Scientist: A tyrosine juts from a helix of the target, one turn from a phenylalanine. The protein is large ribosomal subunit protein bL9 from the Parcubacteria group.

The target sequence is: MTMKIVLLKDIAGVGRKNDVKNVSDGYALNFLIPKKLATPGTPAIIAHAERMKSEQAKEREVQENLLFKNLSGVEGVKIELSCKASDKGHLFASIHKEAIVAELKKQTRIDMLPEFLQLDKPIKEVGEHKIGVRVQDKTGGFTLVVTAA

The starting minibinder is: SLRRIIRKVVSLLEAYIQFSREVMGDEEKVEELEKIRREVEKADDKDFVIREARKLVKEINEKLREEDDELVIDFLETARELFRRYIVELENL

Backbone model:
Amino acid sequence: MTMKIVLLKDIAGVGRKNDVKNVSDGYALNFLIPKKLATPGTPAIIAHAERMKSEQAKEREVQENLLFKNLSGVEGVKIELSCKASDKGHLFASIHKEAIVAELKKQTRIDMLPEFLQLDKPIKEVGEHKIGVRVQDKTGGFTLVVTAA
Amino acid sequence: SLRRIIRKVVSLLEAYIQFSREVMGDEEKVEELEKIRREVEKADDKDFVIREARKLVKEINEKLREEDDELVIDFLETARELFRRYIVELENL
């Protein structure tokens, strides 16, 4: 038998926070719910989860449209980040999309979501890095300069 | 009763099947567990269910020695605890 649940977190292989899923009763009752990974999907909880997903989608659409209109404003931007590095320029901690987006906002006031960045692997070395940006069918980029602290 | 405990074991097997399919991507384990679930669901013999549950606990112990994925570890430890509990319940019938 199956029951509806709402995910409380992003869980690899299962789904994302606020997803409404049908799962076996055993999976829900023996694991997902007791481990606080999900909650039973009552009508009120499902409606709330769906509203949160809709609000997130609207926010993403707004950010996407703003970036689409202002992509030329990203071009040629250069931001700087000082990080601990070895003598050979290897960073002790990798730089991920989220940190790049936060520094971009801090230094330039440009808002974007991390998923708009075209970064396959975290940055692990000092130097100049071209950071690709894709929104819909447009592409652009900016420069991240990583220096040794 | 035996039927009530068997429903608990079947319910746990269904969870293990779904986790194996969706999180571990292990279709061989899924097929193995589906066969066990069908046999346990039809069982009239508590000793058969105990033996199958004990085999599964042993397999989980072996997998846990090499497993480093935190979600998989959490699930397997949960399943092992519940199988052990149901074994005790069956033994007390």
């Amino acid at each position: 038998m199956t029951m509806k649940i709402v995910l409380l977190k992003d869980i690899a292989g299962v789904g994302r926070k606020n997803d409404v899923k049908n799962v076996s009763d055993g999976y829900a009752l023996n694991f997902l719910i007791p481990k606080k990974l999900a909650t039973p999907g009552t009508p009120a909880i499902i409606a709330h989860a769906e509203r949160m997903k809709s609000e997130q989608a609207k926010e993403r659409e707004v950010q996407e449209n703003l970036l689409f209109k202002n992509l030329s404003g990203v071009e040629g931007v250069k931001i700087e980040l000082s990080c601990k590095a070895s003598d050979k320029g290897h960073l002790f901690a990798s730089i991920h999309k989220e940190a790049i987006v936060a520094e971009l906002k801090k230094q330039t006031r440009i808002d974007m979501l991390p998923e708009f960045l075209q970064l396959d692997k975290p940055i692990k070395e000092v130097g100049e890095h071209k950071i690709g940006v894709r929104v819909q069918d447009k592409t652009g980029g900016f420069t991240l300069v990583v220096t040794a602290a | 009763s035996l039927r009530r405990i068997i429903r608990k074991v079947v319910s746990l097997l269904e969870a293990y099947i779904q986790f194996s399919r969706e999180v571990m991507g292990d279709e061989e384990k899924v097929e193995e567990l589906e066969k066990i679930r069908r046999e346990v669901e039809k069982a009239d013999d508590k000793d058969f269910v105990i033996r199958e549950a004990r085999k599964l606990v042993k397999e989980i112990n072996e997998k846990l020695r090499e497993e480093d994925d935190e979600l998989v570890i959490d699930f397997l430890e949960t399943a092992r605890e519940l199988f052990r509990r149901y074994i005790v319940e069956l033994e007390n019938l």

How do they meet?

Colleague: Every structure and binding change here is a computed prediction, not an observation. The binder's first and fourth helices lie against the target's Tyr27 and Phe31, reaching Ser24 on one side and Lys35 on the other. Each step is compared with the baseline, the best design so far.

Scientist: What about tryptophan in place of the binder's Glu14, with tyrosine in place of Glu22?

Colleague: The predicted effect is strongly negative. Both first-helix glutamates only graze the target, at Met1 and Ser24, and at Gly13 and Tyr27, respectively. The variant has no reliable placement; perhaps the rings crowd this edge.

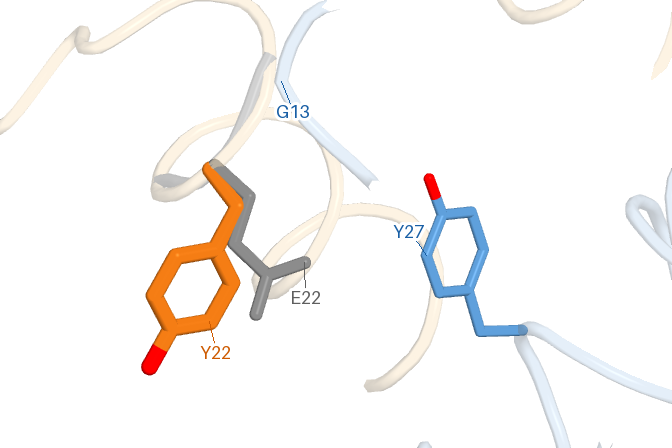
Tyrosine in place of Glu22, overlaid on the earlier pose near target Gly13 and Tyr27, with the old side chain gray, the new orange and target residues blue. In every panel, a dashed line is a polar contact in that particular model; the text follows the consensus of the predictions, so the two can differ.

Scientist: Glycine in place of our Ala15, and lysine in place of Gly25?

Colleague: That is superior by the score and becomes the baseline. Ala15, in the first helix, rests on the target's Gly26 and Tyr27, whereas glycine just brushes Ser24 and Tyr27. Loop position 25 makes no lasting contact either way. Losing the methyl may ease the fit, but neither swap is isolated.

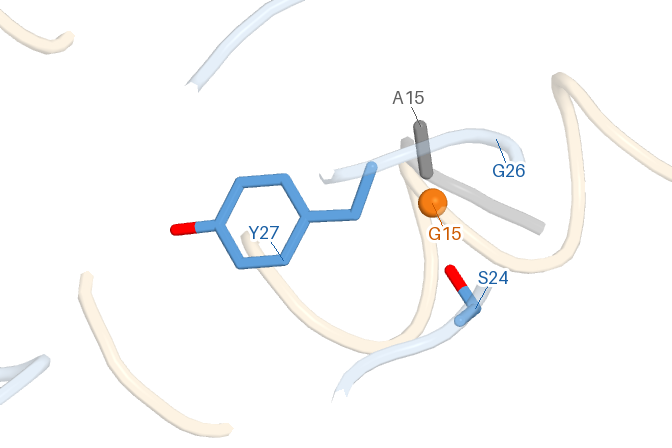
Glycine in place of Ala15, beside target Ser24, Gly26 and Tyr27.

Scientist: Phenylalanine in place of Asp74, in our fourth helix?

Colleague: Far inferior by the score. The aspartate lies against the target's Phe31 and forms a salt bridge with its Lys35. Phenylalanine cannot pair with that charge, which may explain why the pose becomes uncertain.

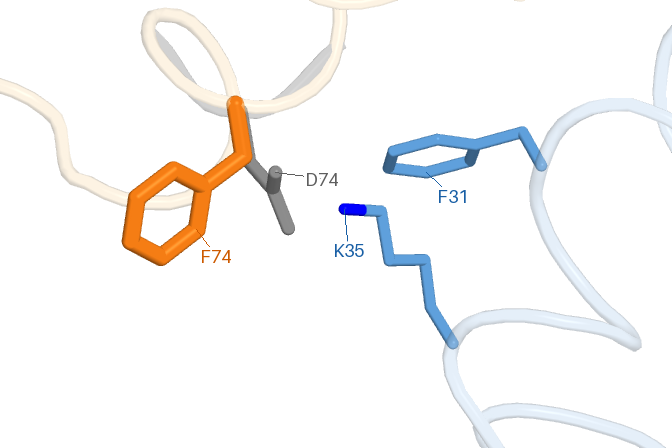
Phenylalanine in place of Asp74, overlaid on the earlier pose near target Phe31 and Lys35.

Scientist: Glutamate in place of our Gln18, plus alanine in place of Leu82?

Colleague: The predicted effect is very negative. Gln18, in the first helix, contacts the target's Val23 and Tyr27 and hydrogen-bonds to its Ser24 backbone. Leu82, in the fourth, covers the target's Asn30. No dependable pose emerges, and either the added charge or the lost bulk could be responsible.

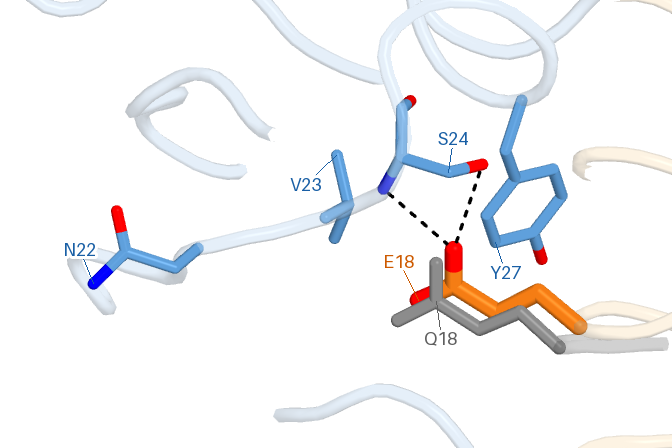
Glutamate in place of Gln18, near target Asn22, Val23, Ser24 and Tyr27.

Scientist: And isoleucine in place of our Asp74?

Colleague: Much inferior by the score, with no trustworthy pose. A smaller nonpolar group does not replace the aspartate either, suggesting that the target's Lys35 needs a charged partner.

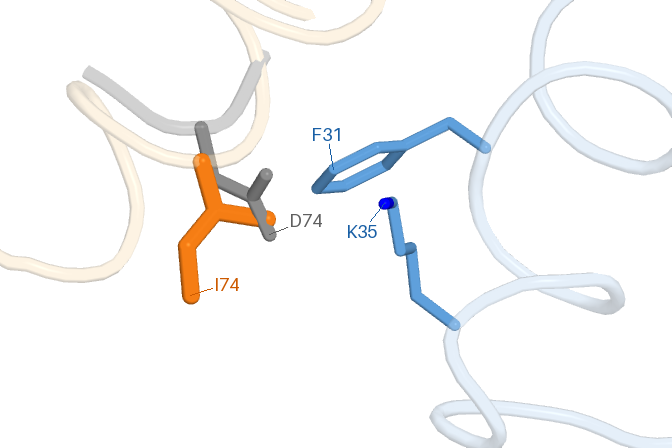
Isoleucine in place of Asp74, beside target Phe31 and Lys35.

Scientist: Asparagine in place of our Gly15, with methionine in place of Phe75?

Colleague: The predicted effect is heavily negative. Phe75, in the fourth helix, meets both target rings, Tyr27 and Phe31. Methionine lacks its flat face, and asparagine adds bulk near the target's Ser24. Either might explain the unresolved pose.

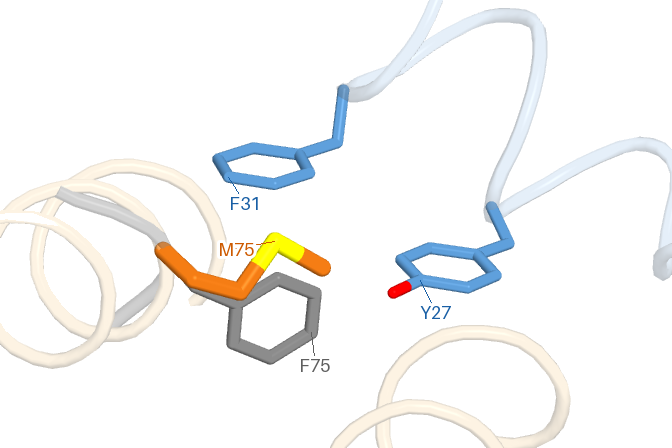
Methionine in place of Phe75, overlaid on the earlier pose near target Tyr27 and Phe31.

Scientist: What if the binder has glutamate in place of both Gln18 and Asp74?

Colleague: It is far inferior by the score. Glu18 keeps the glutamine's contacts and adds a hydrogen bond to the target's Ser24. Glu74 still touches the target's Phe31 but loses Lys35. Side-chain length may therefore matter alongside charge, though Glu18 could share the blame.

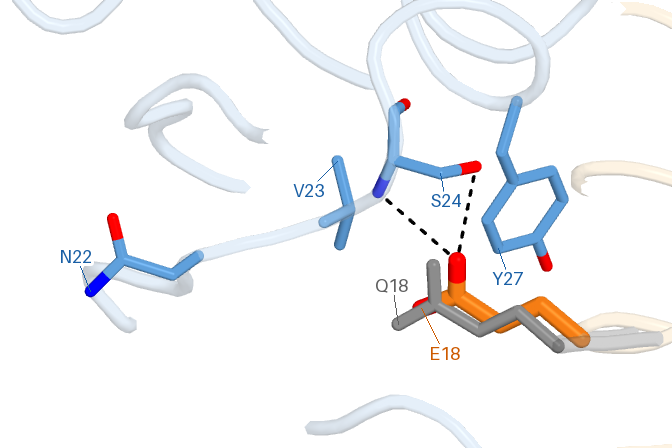
Glutamate in place of Gln18, alongside target Asn22, Val23, Ser24 and Tyr27.

Scientist: Aspartate in place of our Glu14, and lysine in place of Glu22?

Colleague: A large negative predicted effect. Light contacts at the interface's edge give way to an uncertain pose. One swap shortens an acid and the other reverses a charge, and this step cannot separate them.

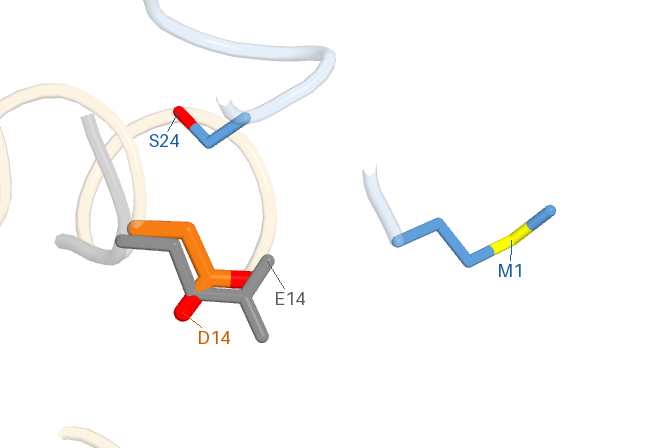
Aspartate in place of Glu14, near target Met1 and Ser24.

Scientist: Suppose we put serine in place of Gly15, glutamate in place of Gln18, glutamine in place of Glu22 and isoleucine in place of Phe75?

Colleague: That is greatly inferior by the score. All four binder positions border the target's Tyr27, and the variant cannot be placed reliably. Disturbing so much around one ring plausibly spoils the fit.

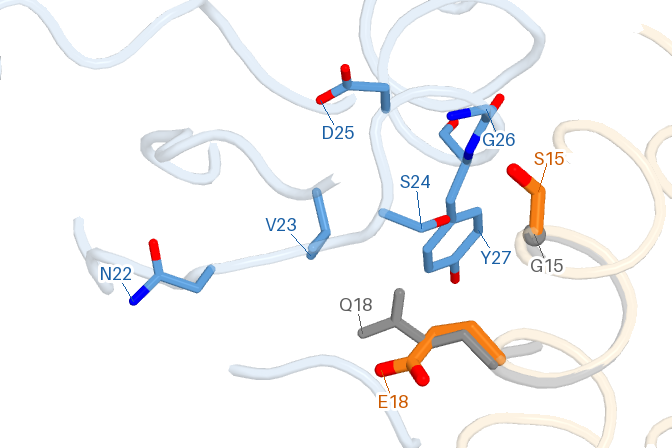
Glutamate in place of Gln18 and serine in place of Gly15, overlaid on the earlier pose beside target Asn22 through Tyr27.

Scientist: Threonine in place of our Ser11, and tyrosine in place of Leu71?

Colleague: The predicted effect is about neutral, so the baseline stays. In the first helix, threonine loses serine's hydrogen bond to the target's Gly26 backbone. In the fourth, tyrosine keeps leucine's contacts with the target's Ile11 and Phe31 and hydrogen-bonds to its Tyr27. Loss and gain may cancel.

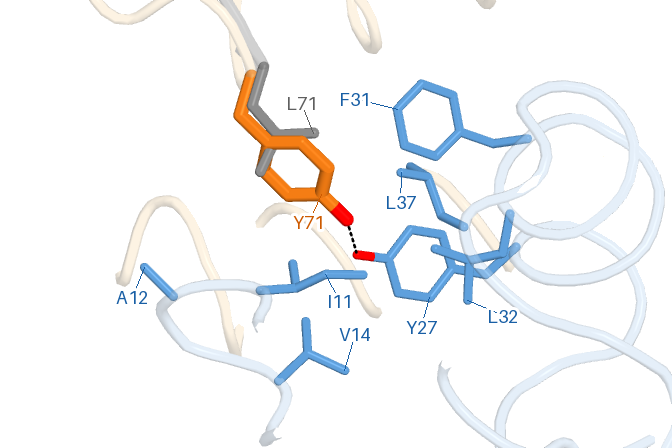
Tyrosine in place of Leu71, with target residues including Ile11, Tyr27 and Phe31.

Scientist: Aspartate in place of our Glu14, alone?

Colleague: Superior by the score, so it carries forward. The shorter acid still skims the target's Ser24 but leaves Met1, which hardly explains the gain. It does implicate the binder's Lys22 in the earlier pair's setback.

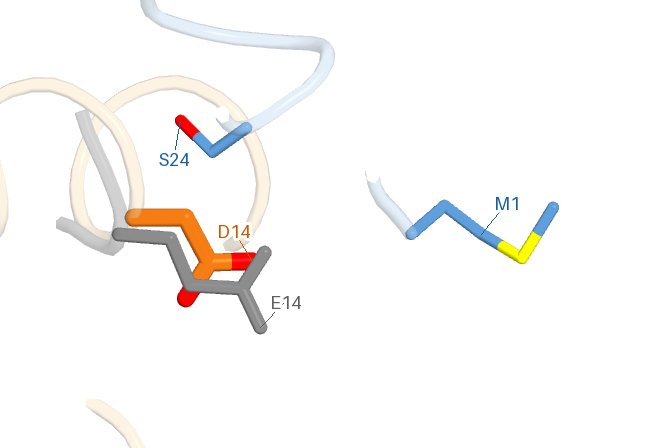
Aspartate in place of Glu14, beside target Met1 and Ser24.

Scientist: Glycine in place of our Phe19, with isoleucine in place of Leu71?

Colleague: The predicted effect is positive, and both enter the baseline. First-helix position 19 now scarcely reaches the target's Tyr27, and Ile71 has no steady contact. Our Ser11 loses its backbone bond, and Asp74 its packing. However, our Leu12 gains the target's Phe31, Glu22 forms a salt bridge with its Lys21, and Thr78 hydrogen-bonds to its Lys35. Removing the ring may let the helices resettle.

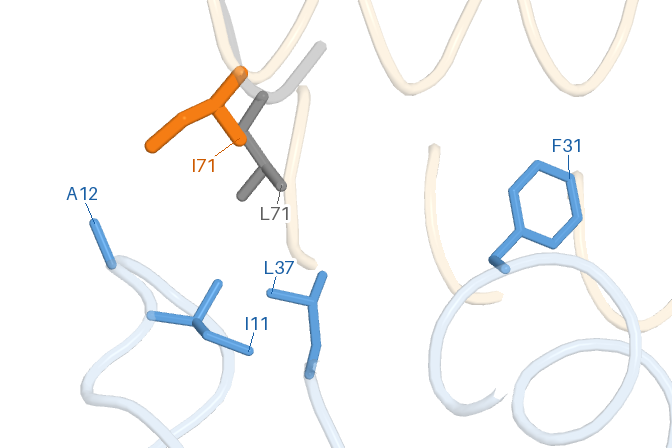
Isoleucine in place of Leu71, near target Ile11, Ala12, Phe31 and Leu37.

Scientist: Leucine in place of our Phe75, and glutamate in place of Arg84?

Colleague: Inferior by the score. Leucine still meets the target's Phe31, and our Ile71 gains its Ile11. Position 84, also in the fourth helix, stays out of contact. An aromatic partner may suit Phe31 better, but the contacts do not settle it.

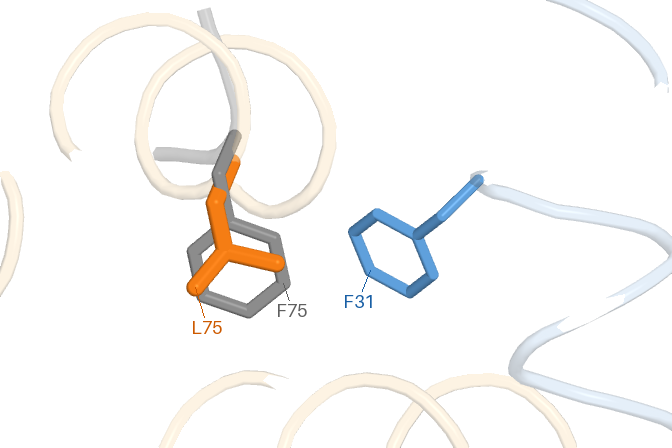
Leucine in place of Phe75, beside target Phe31.

Scientist: Phenylalanine in place of our Gly19, with aspartate in place of Glu41?

Colleague: The predicted effect is sharply negative. The ring regains the target's Tyr27, and several older contacts return, but our Glu22 loses its bridge to Lys21. Second-helix position 41 remains off the interface. The ring may force the older seating.

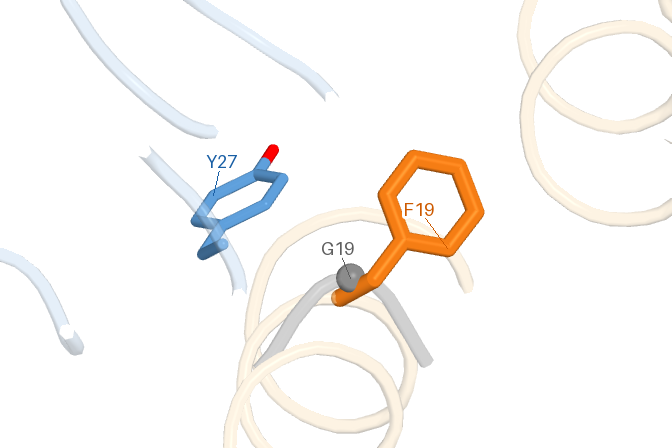
Phenylalanine in place of Gly19, beside target Tyr27.

Scientist: What about phenylalanine in place of our Gly19, leucine in place of both Lys29 and Ile71, and lysine in place of Arg65?

Colleague: That is inferior by the score. Positions 29 and 65, in the middle helices, make no steady contact. Phe19 and Leu71 recover their old partners, while the bonds from our Glu22 to the target's Lys21 and from Thr78 to its Lys35 disappear. Again, restored packing seems to cost polar links.

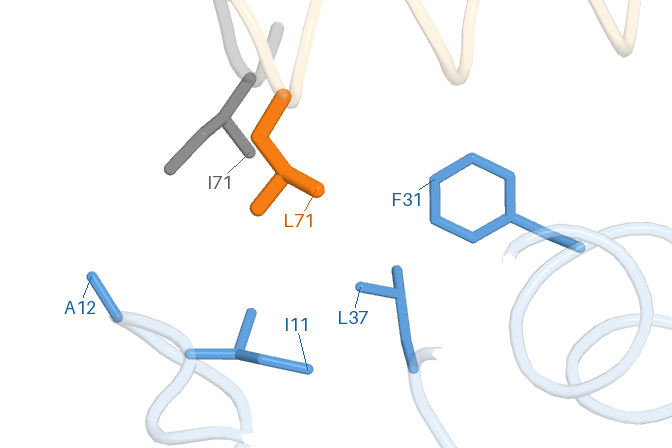
Leucine in place of Ile71, near target Ile11, Ala12, Phe31 and Leu37.

Scientist: Valine in place of our Leu12, isoleucine in place of our Val23, leucine in place of Ile71 and lysine in place of Val88?

Colleague: The predicted effect is positive, making this the baseline. In the first helix, Val12 eases off the target's Phe31, Ile23 settles onto its Val14, and Ser11 gains a hydrogen bond to its Asn30. In the fourth, Leu71 reaches the target's Ile11, while Lys88 has no steady partner. Better coverage of the nonpolar loop may help, though no swap is isolated.

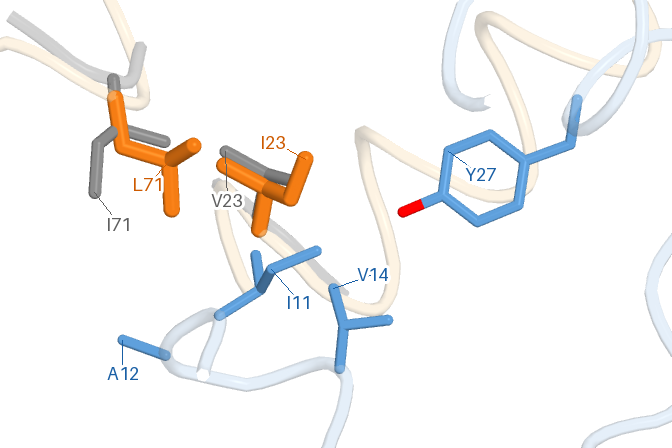
Isoleucine in place of Val23 and leucine in place of Ile71, near target Ile11, Ala12, Val14 and Tyr27.

Scientist: Phenylalanine in place of both our Asp74 and Leu82?

Colleague: Far inferior by the score. Phe82 keeps the target's Asn30, and Phe74 lies against its Lys35 and Leu37. But the salt bridge and our Thr78's hydrogen bond are gone, and nonpolar contact apparently cannot replace them.

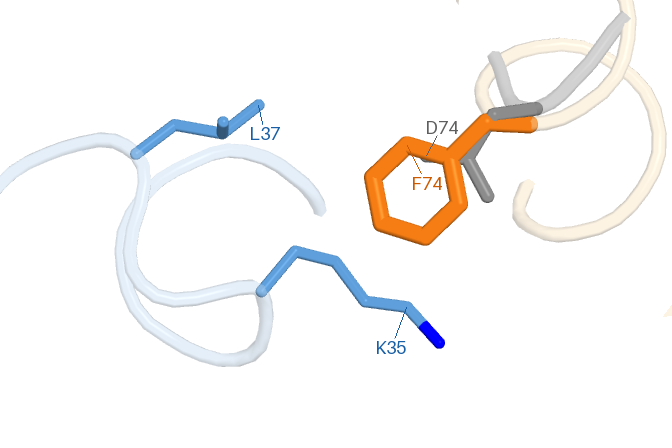
Phenylalanine in place of Asp74, beside target Lys35 and Leu37.

Scientist: Which design is best overall?

Colleague: The baseline carrying Val12, Asp14, Gly15, Gly19, Ile23, Lys25 and Lys88. It is far superior to the start by the score, with a confidently predicted interface.

Its sequence is: SLRRIIRKVVSVLDGYIQGSREIMKDEEKVEELEKIRREVEKADDKDFVIREARKLVKEINEKLREEDDELVIDFLETARELFRRYIKELENL

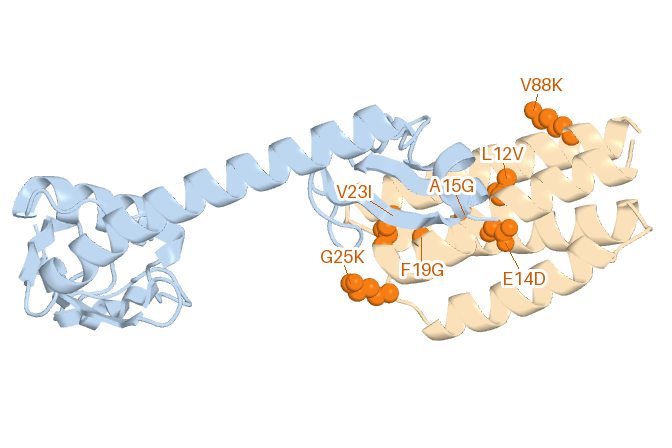
The final complex, with the target pale blue, the binder pale orange and side chains differing from the start as orange spheres.

Scientist: So what does this target want?

Colleague: The predictions favor polar partners around a nonpolar center. The binder's Asp74 and Thr78 hold the target's Lys35, Glu22 pairs with its Lys21, Gln18 hydrogen-bonds to its Ser24, and Ser11 to its Asn30. Our Phe75, Thr78 and Ala79 cover the target's Phe31, while aliphatic Ile23, Leu71 and Leu82 meet its Val14, Ile11 and Asn30, respectively.

Beside the target's Tyr27, they favor leaving room, with glycine at binder positions 15 and 19. They disfavor nonpolar replacements for Asp74 most clearly. On evidence from combined swaps, they also argue against glutamate at 18 or 74, lysine at 22, restoring the ring at 19 and removing the one at 75.